# Nanobody mutations against the plasmid stabilization protein ParE

The target was plasmid stabilization system protein ParE from Bacillota.

Target sequence: MEYKIRFTPIAQGDMDDVWDEVFEASKNKEKTKNYVQEFIKEIIKKKEFPKSGIKIEYDGVFTGIYSVNYKAYKAFYRINEEYVEVLRILHSKQDYMKFIFSDEK

Starting nanobody (both chains are numbered sequentially, with no antibody scheme): EVQLVESGGGLVQPGGSLRLSCTASGMINVFYIIGWYRQAPGNQRELAATINFIRDIDYADSVKGRFTISRDKNTVYLQMNSLKPEDTAVYYCHLGLDDDPDDSTPYWGQGTQVTVSS

Predicted starting complex, target first:
């Protein structure tokens, strides 16, 4: 069974931030569109094999969260019966533990 | 399940301005197209403006230069300037899907009336 991909409201905002950051760095709308499209394609690949992502561990224990990488960014997702749920999209240099487990976001 | 909540319609004089908003709730497909269709009495519902997930915008010819669609997170805005009597219609927010056969039918808002009359 193929999973559906869904983005939380926070993850939708994170993708908008990716757009803005890539556009600011490139000053090129076409490059920005291609960057975001390719990132989304990498996320969409998880529809068939959602457990193929990188397992996120805390103190050696699997958190239940997976990630998929594209260039400077990581998308963090959880798997339930029907959905691959994208929770956050963060720059690779960010401390993702603060963002993933924070009630503030 | 996705819900669309519209606001911003009303009565305005010719040459006036209105700003419609539409907020999408729930988890959405990443390949969305969202925007506005309008329907005047006795007419078919027609596209006014749409914006997709990579910020490609499409306008009906009849509104180009007067209407501006924009998006901030899960809210889509339609800025309507230089309004004419022929812009009088019910405006419907619409969330469509570009490329996902597993999603159900497209979503429509309840509609908001825009009336341009002296």
């Amino acid at each position: 069974m193929e999973y559906k991909i869904r983005f939380t409201p926070i993850a939708q905002g994170d993708m908008d931030d990716v757009w803005d950051e890539v556009f600011e760095a490139s000053k090129n709308k076409e490059k920005t569109k291609n960057y975001v499209q390719e990132f989304i394609k990498e996320i969409i690949k998880k529809k068939e094999f959602p457990k193929s992502g990188i397992k996120i561990e805390y103190d050696g224990v699997f958190t239940g969260i997976y990630s998929v990488n594209y260039k400077a960014y990581k998308a963090f997702y959880r798997i339930n019966e029907e959905y691959v749920e994208v929770l956050r999209i963060l720059h690779s240099k960010q401390d993702y533990m603060k963002f993933i487990f924070s009630d503030e976001k | 399940e996705v819900q669309l909540v519209e606001s911003g319609g009303g009565l305005v004089q010719p040459g006036g301005s209105l700003r419609l908003s539409c907020t999408a709730s729930g988890m959405i497909n990443v390949f969305y197209i969202i925007g506005w269709y309008r329907q005047a009495p006795g007419n078919q519902r027609e596209l006014a403006a749409t914006i997709n997930f990579i910020r490609d915008i499409d306008y009906a010819d009849s509104v180009k230069g007067r209407f501006t669609i924009s998006r901030d997170k899960n809210t889509v805005y339609l800025q309507m300037n230089s309004l004419k009597p022929e812009d009088t219609a019910v405006y419907y927010c619409h969330l469509g899907l570009d490329d996902d056969p597993d999603d159900s039918t497209p979503y429509w808002g309840q509609g908001t009336q825009v009336t341009v009359s002296s």

All structures and binding outcomes were predicted from modelled interfaces, and none was measured.

## Step 1: G26H

Binder Gly26, in CDR1, only grazed target Gln12. With G26H, the binder was predicted to hold the target about as firmly, and the starting design remained the current lead. His26 packed against target Arg6, while binder Met27 lost that contact and gained a backbone hydrogen bond to target Phe7. Gains and losses may have cancelled.

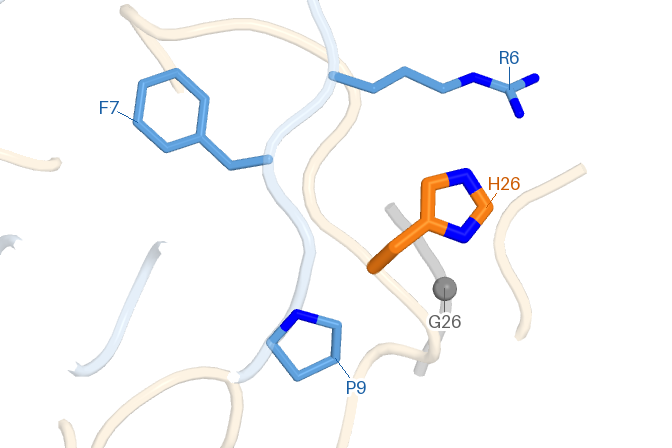
G26H near target Arg6, Phe7 and Pro9, with the old side chain gray, the new one orange and target residues blue. The close-ups each come from a single predicted structure, whose polar contacts are dashed; a bond that most other predictions lack is treated as absent in the text.

## Step 2: R55Q

Binder Arg55, in CDR2, formed salt bridges with target Asp16 and Asp20 and lay against Trp19, all on one helix. The R55Q variant was predicted to bind less strongly and was dropped. It could not be placed reliably on the target. Glutamine is polar but neutral, so it cannot replace a positive charge between acidic side chains.

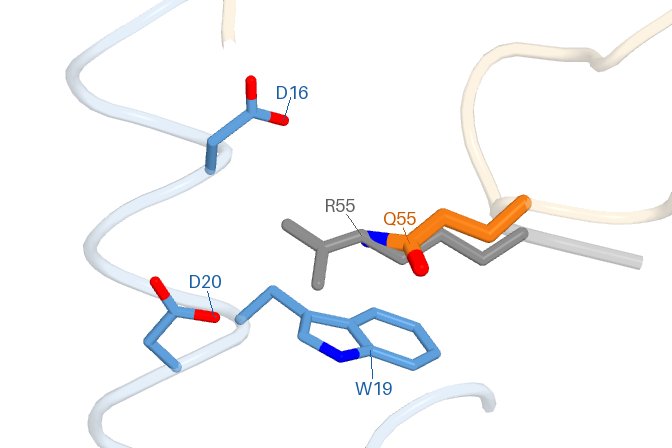
R55Q with target Asp16, Trp19 and Asp20.

## Step 3: R55I

R55I put a branched hydrophobic residue in place of the same arginine, beside the target's aspartates and Trp19. The predicted consequence for complex formation was a loss, and the lead stood. No dependable binding mode emerged. Isoleucine could in principle pack on tryptophan, but it offers the aspartates nothing.

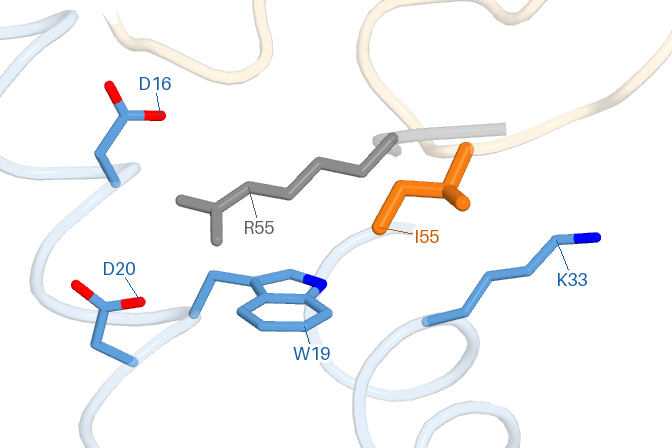
R55I with target Asp16, Trp19, Asp20 and Lys33.

## Step 4: R55Y/D103Y

Tyrosines replaced binder Arg55, with its acidic partners, and CDR3 Asp103, which formed a salt bridge with target Arg6. For this variant, the computed affinity declined, and neither mutation was kept. Its position on the target was uncertain. Losing Arg55 could suffice to explain the result, but the effect of D103Y was not isolated.

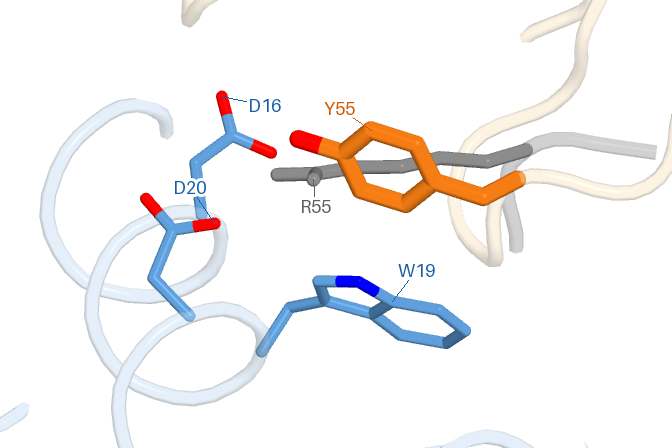
R55Y with target Asp16, Trp19 and Asp20.

## Step 5: I28L/D56Y

Binder Ile28, in CDR1, rested against target Gln12, and Asp56, in CDR2, paired with target Lys33. I28L/D56Y left the modelled binder about as sticky toward the target, so the lead was unchanged. Leu28 kept the Gln12 contact and made a backbone hydrogen bond with target Phe7. Tyr56 packed on Lys33 and hydrogen-bonded to it, which may have substituted for the salt bridge.

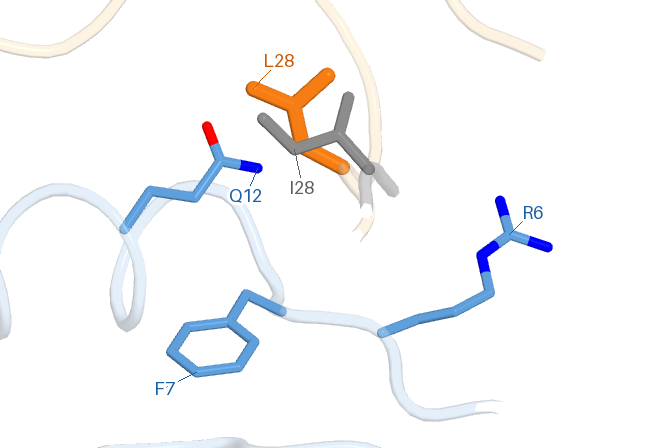
I28L with target Arg6, Phe7 and Gln12.

## Step 6: I54K

Binder Ile54, in CDR2, lay against Lys33 and Gln37 on a target helix. What I54K did to predicted binding was reduce it, and the mutation was discarded. The model found no convincing placement. Lysine would bring a positive charge close to target Lys33, and repulsion is a plausible cause.

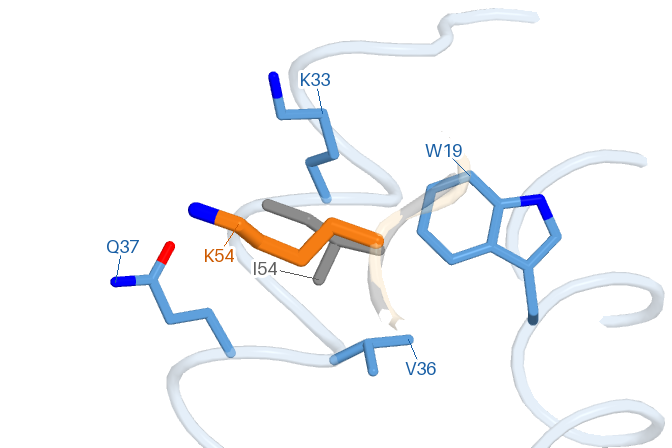
I54K with target Trp19, Lys33, Val36 and Gln37.

## Step 7: I54L

I54L exchanged the same isoleucine, against target Lys33 and Gln37, for its isomer. With I54L, the binder was predicted to hold the target more firmly, and this variant became the current lead. Leu54 touched the same residues, so the contacts did not explain the gain. Branching farther from the backbone may have suited the nonpolar stems of those side chains.

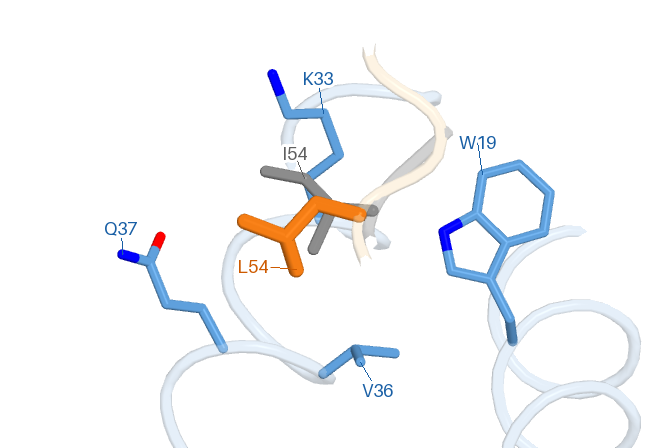
I54L with target Trp19, Lys33, Val36 and Gln37.

## Step 8: G26L/R55F

In the current lead, binder Gly26 hydrogen-bonded through its backbone to target Gln12. Arg55 retained its salt bridges and Trp19 contact and also bonded to the backbone of target Asp16. The G26L/R55F variant was expected to bind less strongly and was not retained. Leu26 only brushed target Arg6 and Phe7, and binder Ile28 lost a backbone bond to Phe7. Phe55 kept the Trp19 contact without the salt bridges, suggesting that packing alone was insufficient, although G26L may have contributed.

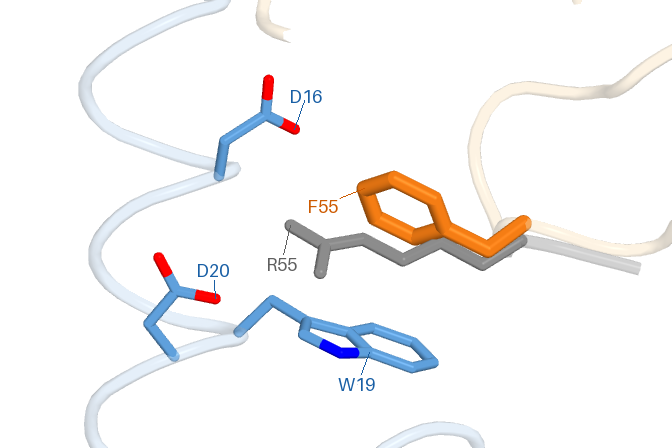
R55F with target Asp16, Trp19 and Asp20.

## Step 9: G26L/L54K

These mutations replaced binder Gly26, bonded to target Gln12, and Leu54, which lay on target Lys33 and Gln37. The predicted consequence for complex formation was a large loss, and the lead stood. The variant had no reliable binding mode. The result was consistent with repulsion at position 54, as in step 6, but the share due to Leu26 was unresolved.

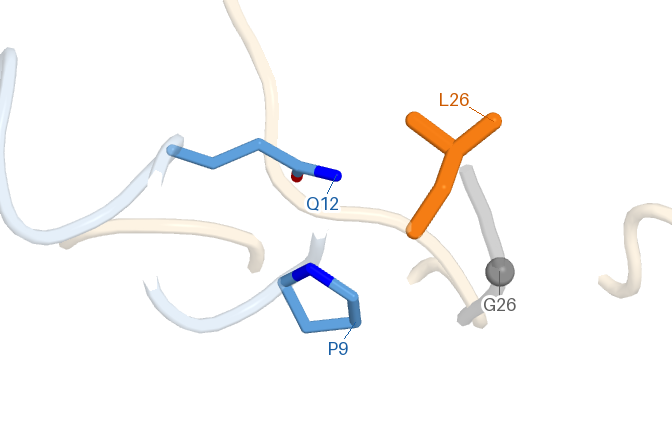
G26L, with the variant laid onto the earlier design's pose, near target Pro9 and Gln12.

## Step 10: R55P/D102S

R55P removed the binder arginine serving target Asp16, Trp19 and Asp20, while D102S removed a CDR3 negative charge near target Glu2. For this variant, the computed affinity declined sharply, and it was dropped. It could not be positioned with confidence. Proline lacks the charge and may have distorted CDR2, probably outweighing any relief of repulsion by Ser102.

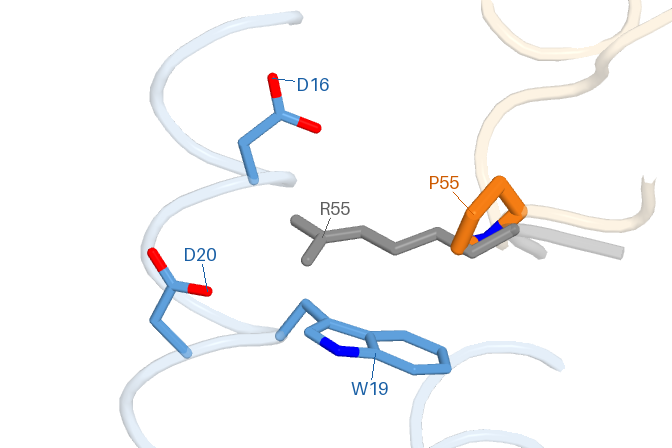
R55P with target Asp16, Trp19 and Asp20.

## Step 11: D100Q/D102N

In CDR3, binder Asp100 made only marginal contact with target Lys47, and Asp102 sat near the like-charged target Glu2. D100Q/D102N made the modelled binder no more or less sticky, and the lead was unchanged. Neither amide engaged the target consistently, and binder Asp103 lost its salt bridge with target Arg6. These CDR3 charges therefore seemed to contribute little overall.

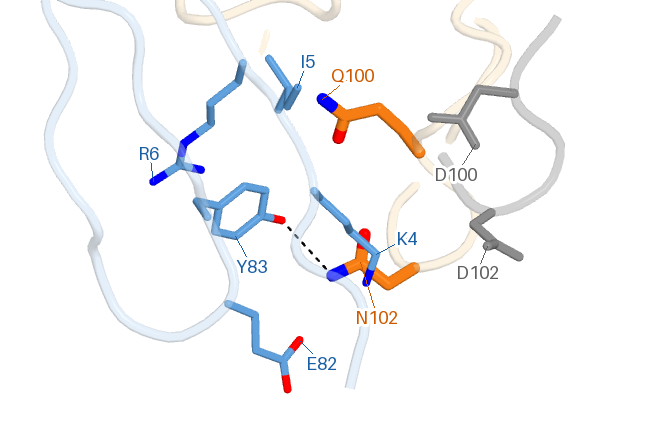
D102N and D100Q, with the old binder laid onto the new pose, near target Lys4, Ile5, Arg6, Glu82 and Tyr83.

## Step 12: Y32F/R55M

Binder Tyr32, in CDR1, scarcely reached target Asp16, whereas Arg55 engaged Asp16, Trp19 and Asp20. Relative to the current lead, Y32F/R55M reduced predicted binding and was set aside. Phe32 packed on target Gln12, and Met55 on Asp16 and Trp19. Methionine mimics arginine's long stem without its charge, which again pointed to the missing salt bridges, though Y32F was not tested separately.

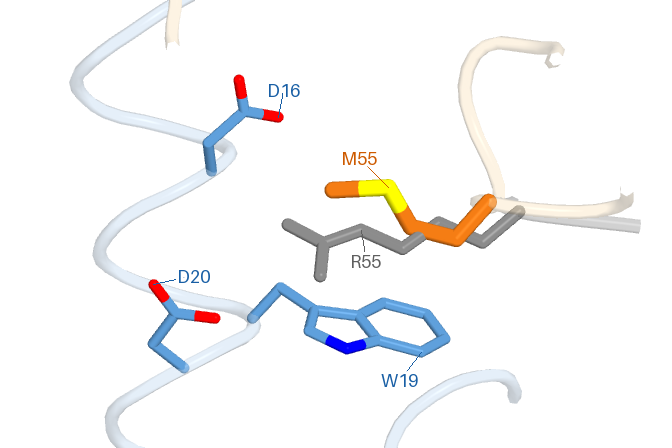
R55M with target Asp16, Trp19 and Asp20.

## Step 13: R55S/D103E

Serine replaced binder Arg55 at the target's acidic helix, and glutamate lengthened Asp103, the partner of target Arg6. With R55S/D103E, the binder was predicted to hold the target far less firmly, and the lead stood. No trustworthy placement was found. Glu103 preserved its charge, so the likelier cause was Ser55, which has neither arginine's charge nor its reach.

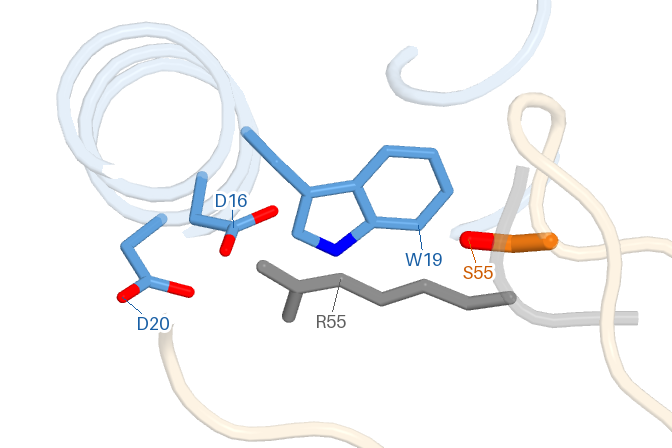
R55S with target Asp16, Trp19 and Asp20.

## Step 14: N29L/V30P

In CDR1, binder Asn29 lightly touched Ile5 and Arg6 on a target strand, and Val30 packed against target Phe7 and Ile40. The N29L/V30P variant was predicted to bind more strongly and became the current lead, retaining Leu54. Leu29 packed on Arg6, Pro30 met target Ile5 and Ile44, and binder Tyr32 gained a hydrogen bond to target Gln12. Binder Lys73 lost its bonds to target Gly13 and Asp17. Added nonpolar contact and a stiffer loop could both have helped, but the mutations were not separated.

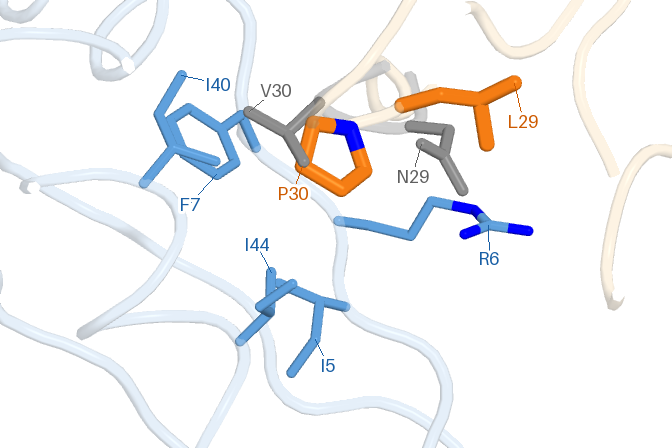
V30P and N29L with target Ile5, Arg6, Phe7, Ile40 and Ile44.

## Step 15: I28T/F31I

Binder Ile28 shared a backbone hydrogen bond with target Phe7, and Phe31 lay on target Ile40 and Ile44. The predicted consequence of I28T/F31I for complex formation was a gain, and both mutations joined the lead. The binder shifted on the target, with Thr28 keeping the backbone bond and Ile31 touching Ile40.

Binder Met27 gave up packing on target Arg6, Phe7 and Tyr83 but gained a backbone hydrogen bond to Gln12. Binder Leu29 now met target Phe7, and Arg55 gained a backbone hydrogen bond to target Lys29. The smaller side chains may have let the loop settle differently, although neither could be credited alone.

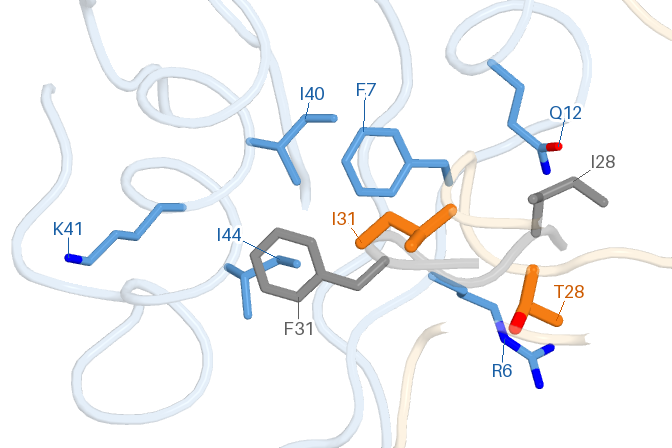
I28T and F31I with target Arg6, Phe7, Gln12, Ile40, Lys41 and Ile44.

## Step 16: I57T/D99E

Neither binder Ile57, in CDR2, nor Asp99, in CDR3, had a persistent target contact. For I57T/D99E, the computed affinity held roughly steady, and the lead was unchanged. The new residues also stayed clear of the target, which probably explained the tolerance.

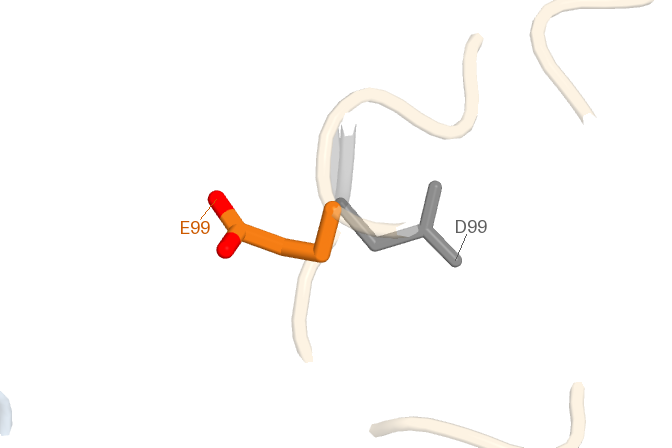
D99E, with no target residue close enough to be drawn.

## Step 17: D99E

D99E alone lengthened the same noncontacting binder aspartate. It left the modelled binder about as sticky as before and was not adopted. Glu99 again found no regular partner, suggesting that step 16 had not concealed opposing effects.

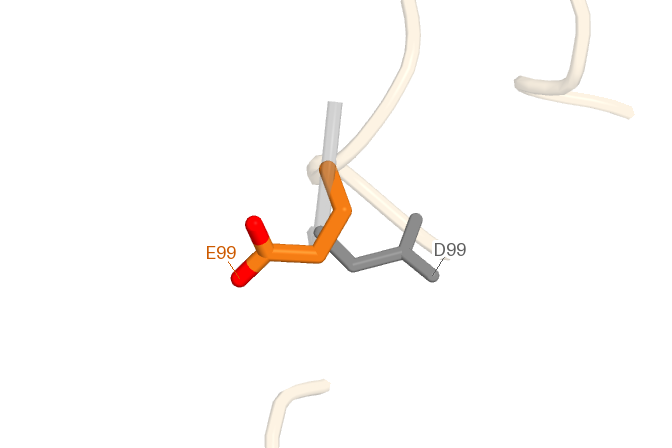
The single mutation D99E, with no target residue near enough to be shown.

## Step 18: T28I/F53N

Binder Thr28 made the backbone bond with target Phe7, and Phe53, in CDR2, packed on target Ile40. What T28I/F53N did to predicted binding was reduce it, and the lead stood. Ile28 kept the bond and touched target Gln12, but Asn53 hardly reached Ile40. The contacts gained by binder Met27, Leu29 and Arg55 in step 15 disappeared. Either the lost aromatic packing or the reversion at position 28 could have been responsible.

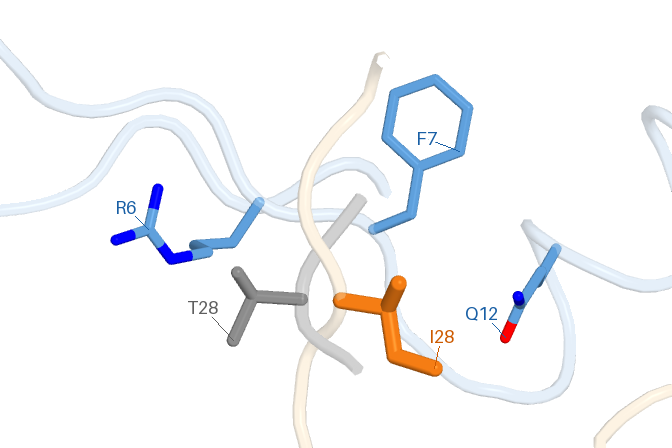
T28I with target Arg6, Phe7 and Gln12.

## Step 19: D98I

Binder Asp98, in CDR3, had no lasting contact with the target. With D98I, the binder was predicted to hold the target far less firmly, and the mutation was dropped. Ile98 packed on target Trp19 and Ile40, but the binder shifted, and CDR1 lost its backbone bonds to target Gln12 and Phe7 along with the packing of Leu29 on Phe7. The new hydrophobic contact apparently came at the expense of a better arrangement.

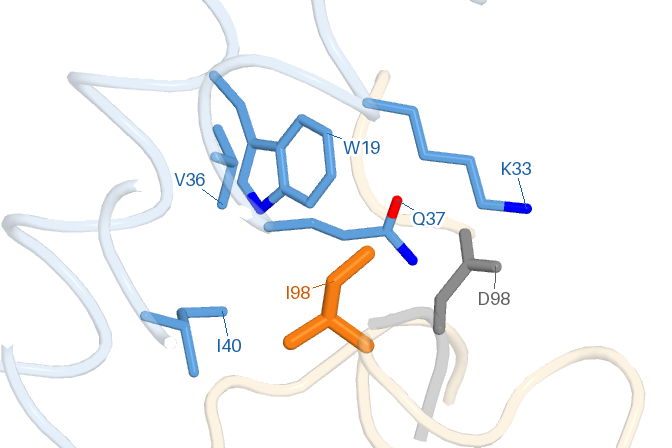
D98I, with the old binder laid onto the new pose, near target Trp19, Lys33, Val36, Gln37 and Ile40.

## The final design

The best design came from step 15 and carried I28T/N29L/V30P/F31I/I54L. It was predicted to bind far better than the starting nanobody, with moderate confidence in the modelled interface.

Final sequence: EVQLVESGGGLVQPGGSLRLSCTASGMTLPIYIIGWYRQAPGNQRELAATINFLRDIDYADSVKGRFTISRDKNTVYLQMNSLKPEDTAVYYCHLGLDDDPDDSTPYWGQGTQVTVSS

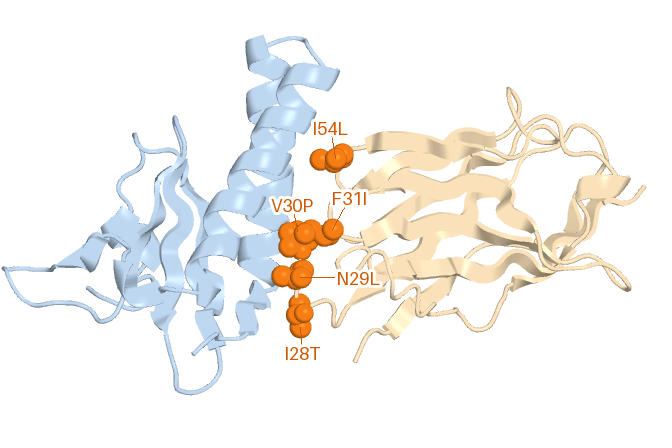
The whole final complex, with the target pale blue, the binder pale orange and side chains that differ from the start as orange spheres.

## What the predictions favored for ParE

The clearest preference was for binder Arg55, whose charge and long stem matched target Asp16, Asp20 and Trp19. Every variant lacking it fared worse, although no other positive residue was tried. Binder framework residues Arg71 and Lys73 added salt bridges to Asp16 and Asp17 on the same target helix.

At binder position 54, the predictions favored leucine against target Lys33, Val36 and Gln37, and disfavored lysine. Beside it, binder Phe53 packed on target Ile40, and Asp56 paired with target Lys33, a role tyrosine also appeared able to fill.

In CDR1, they favored backbone hydrogen bonds from Met27 and Thr28 to target Gln12 and Phe7, followed by nonpolar Leu29, Pro30 and Ile31 over target Ile5, Phe7 and Ile40. The mutations in this loop were accepted in pairs, so their individual contributions remained uncertain.

CDR3 made no steady contact in the final model and tolerated conservative changes at positions 99, 100 and 102. The predictions argued against removing the charge at binder position 55, adding a positive one at 54, or placing a hydrophobic residue such as isoleucine at 98, where new packing coincided with the loss of CDR1's hold on the target.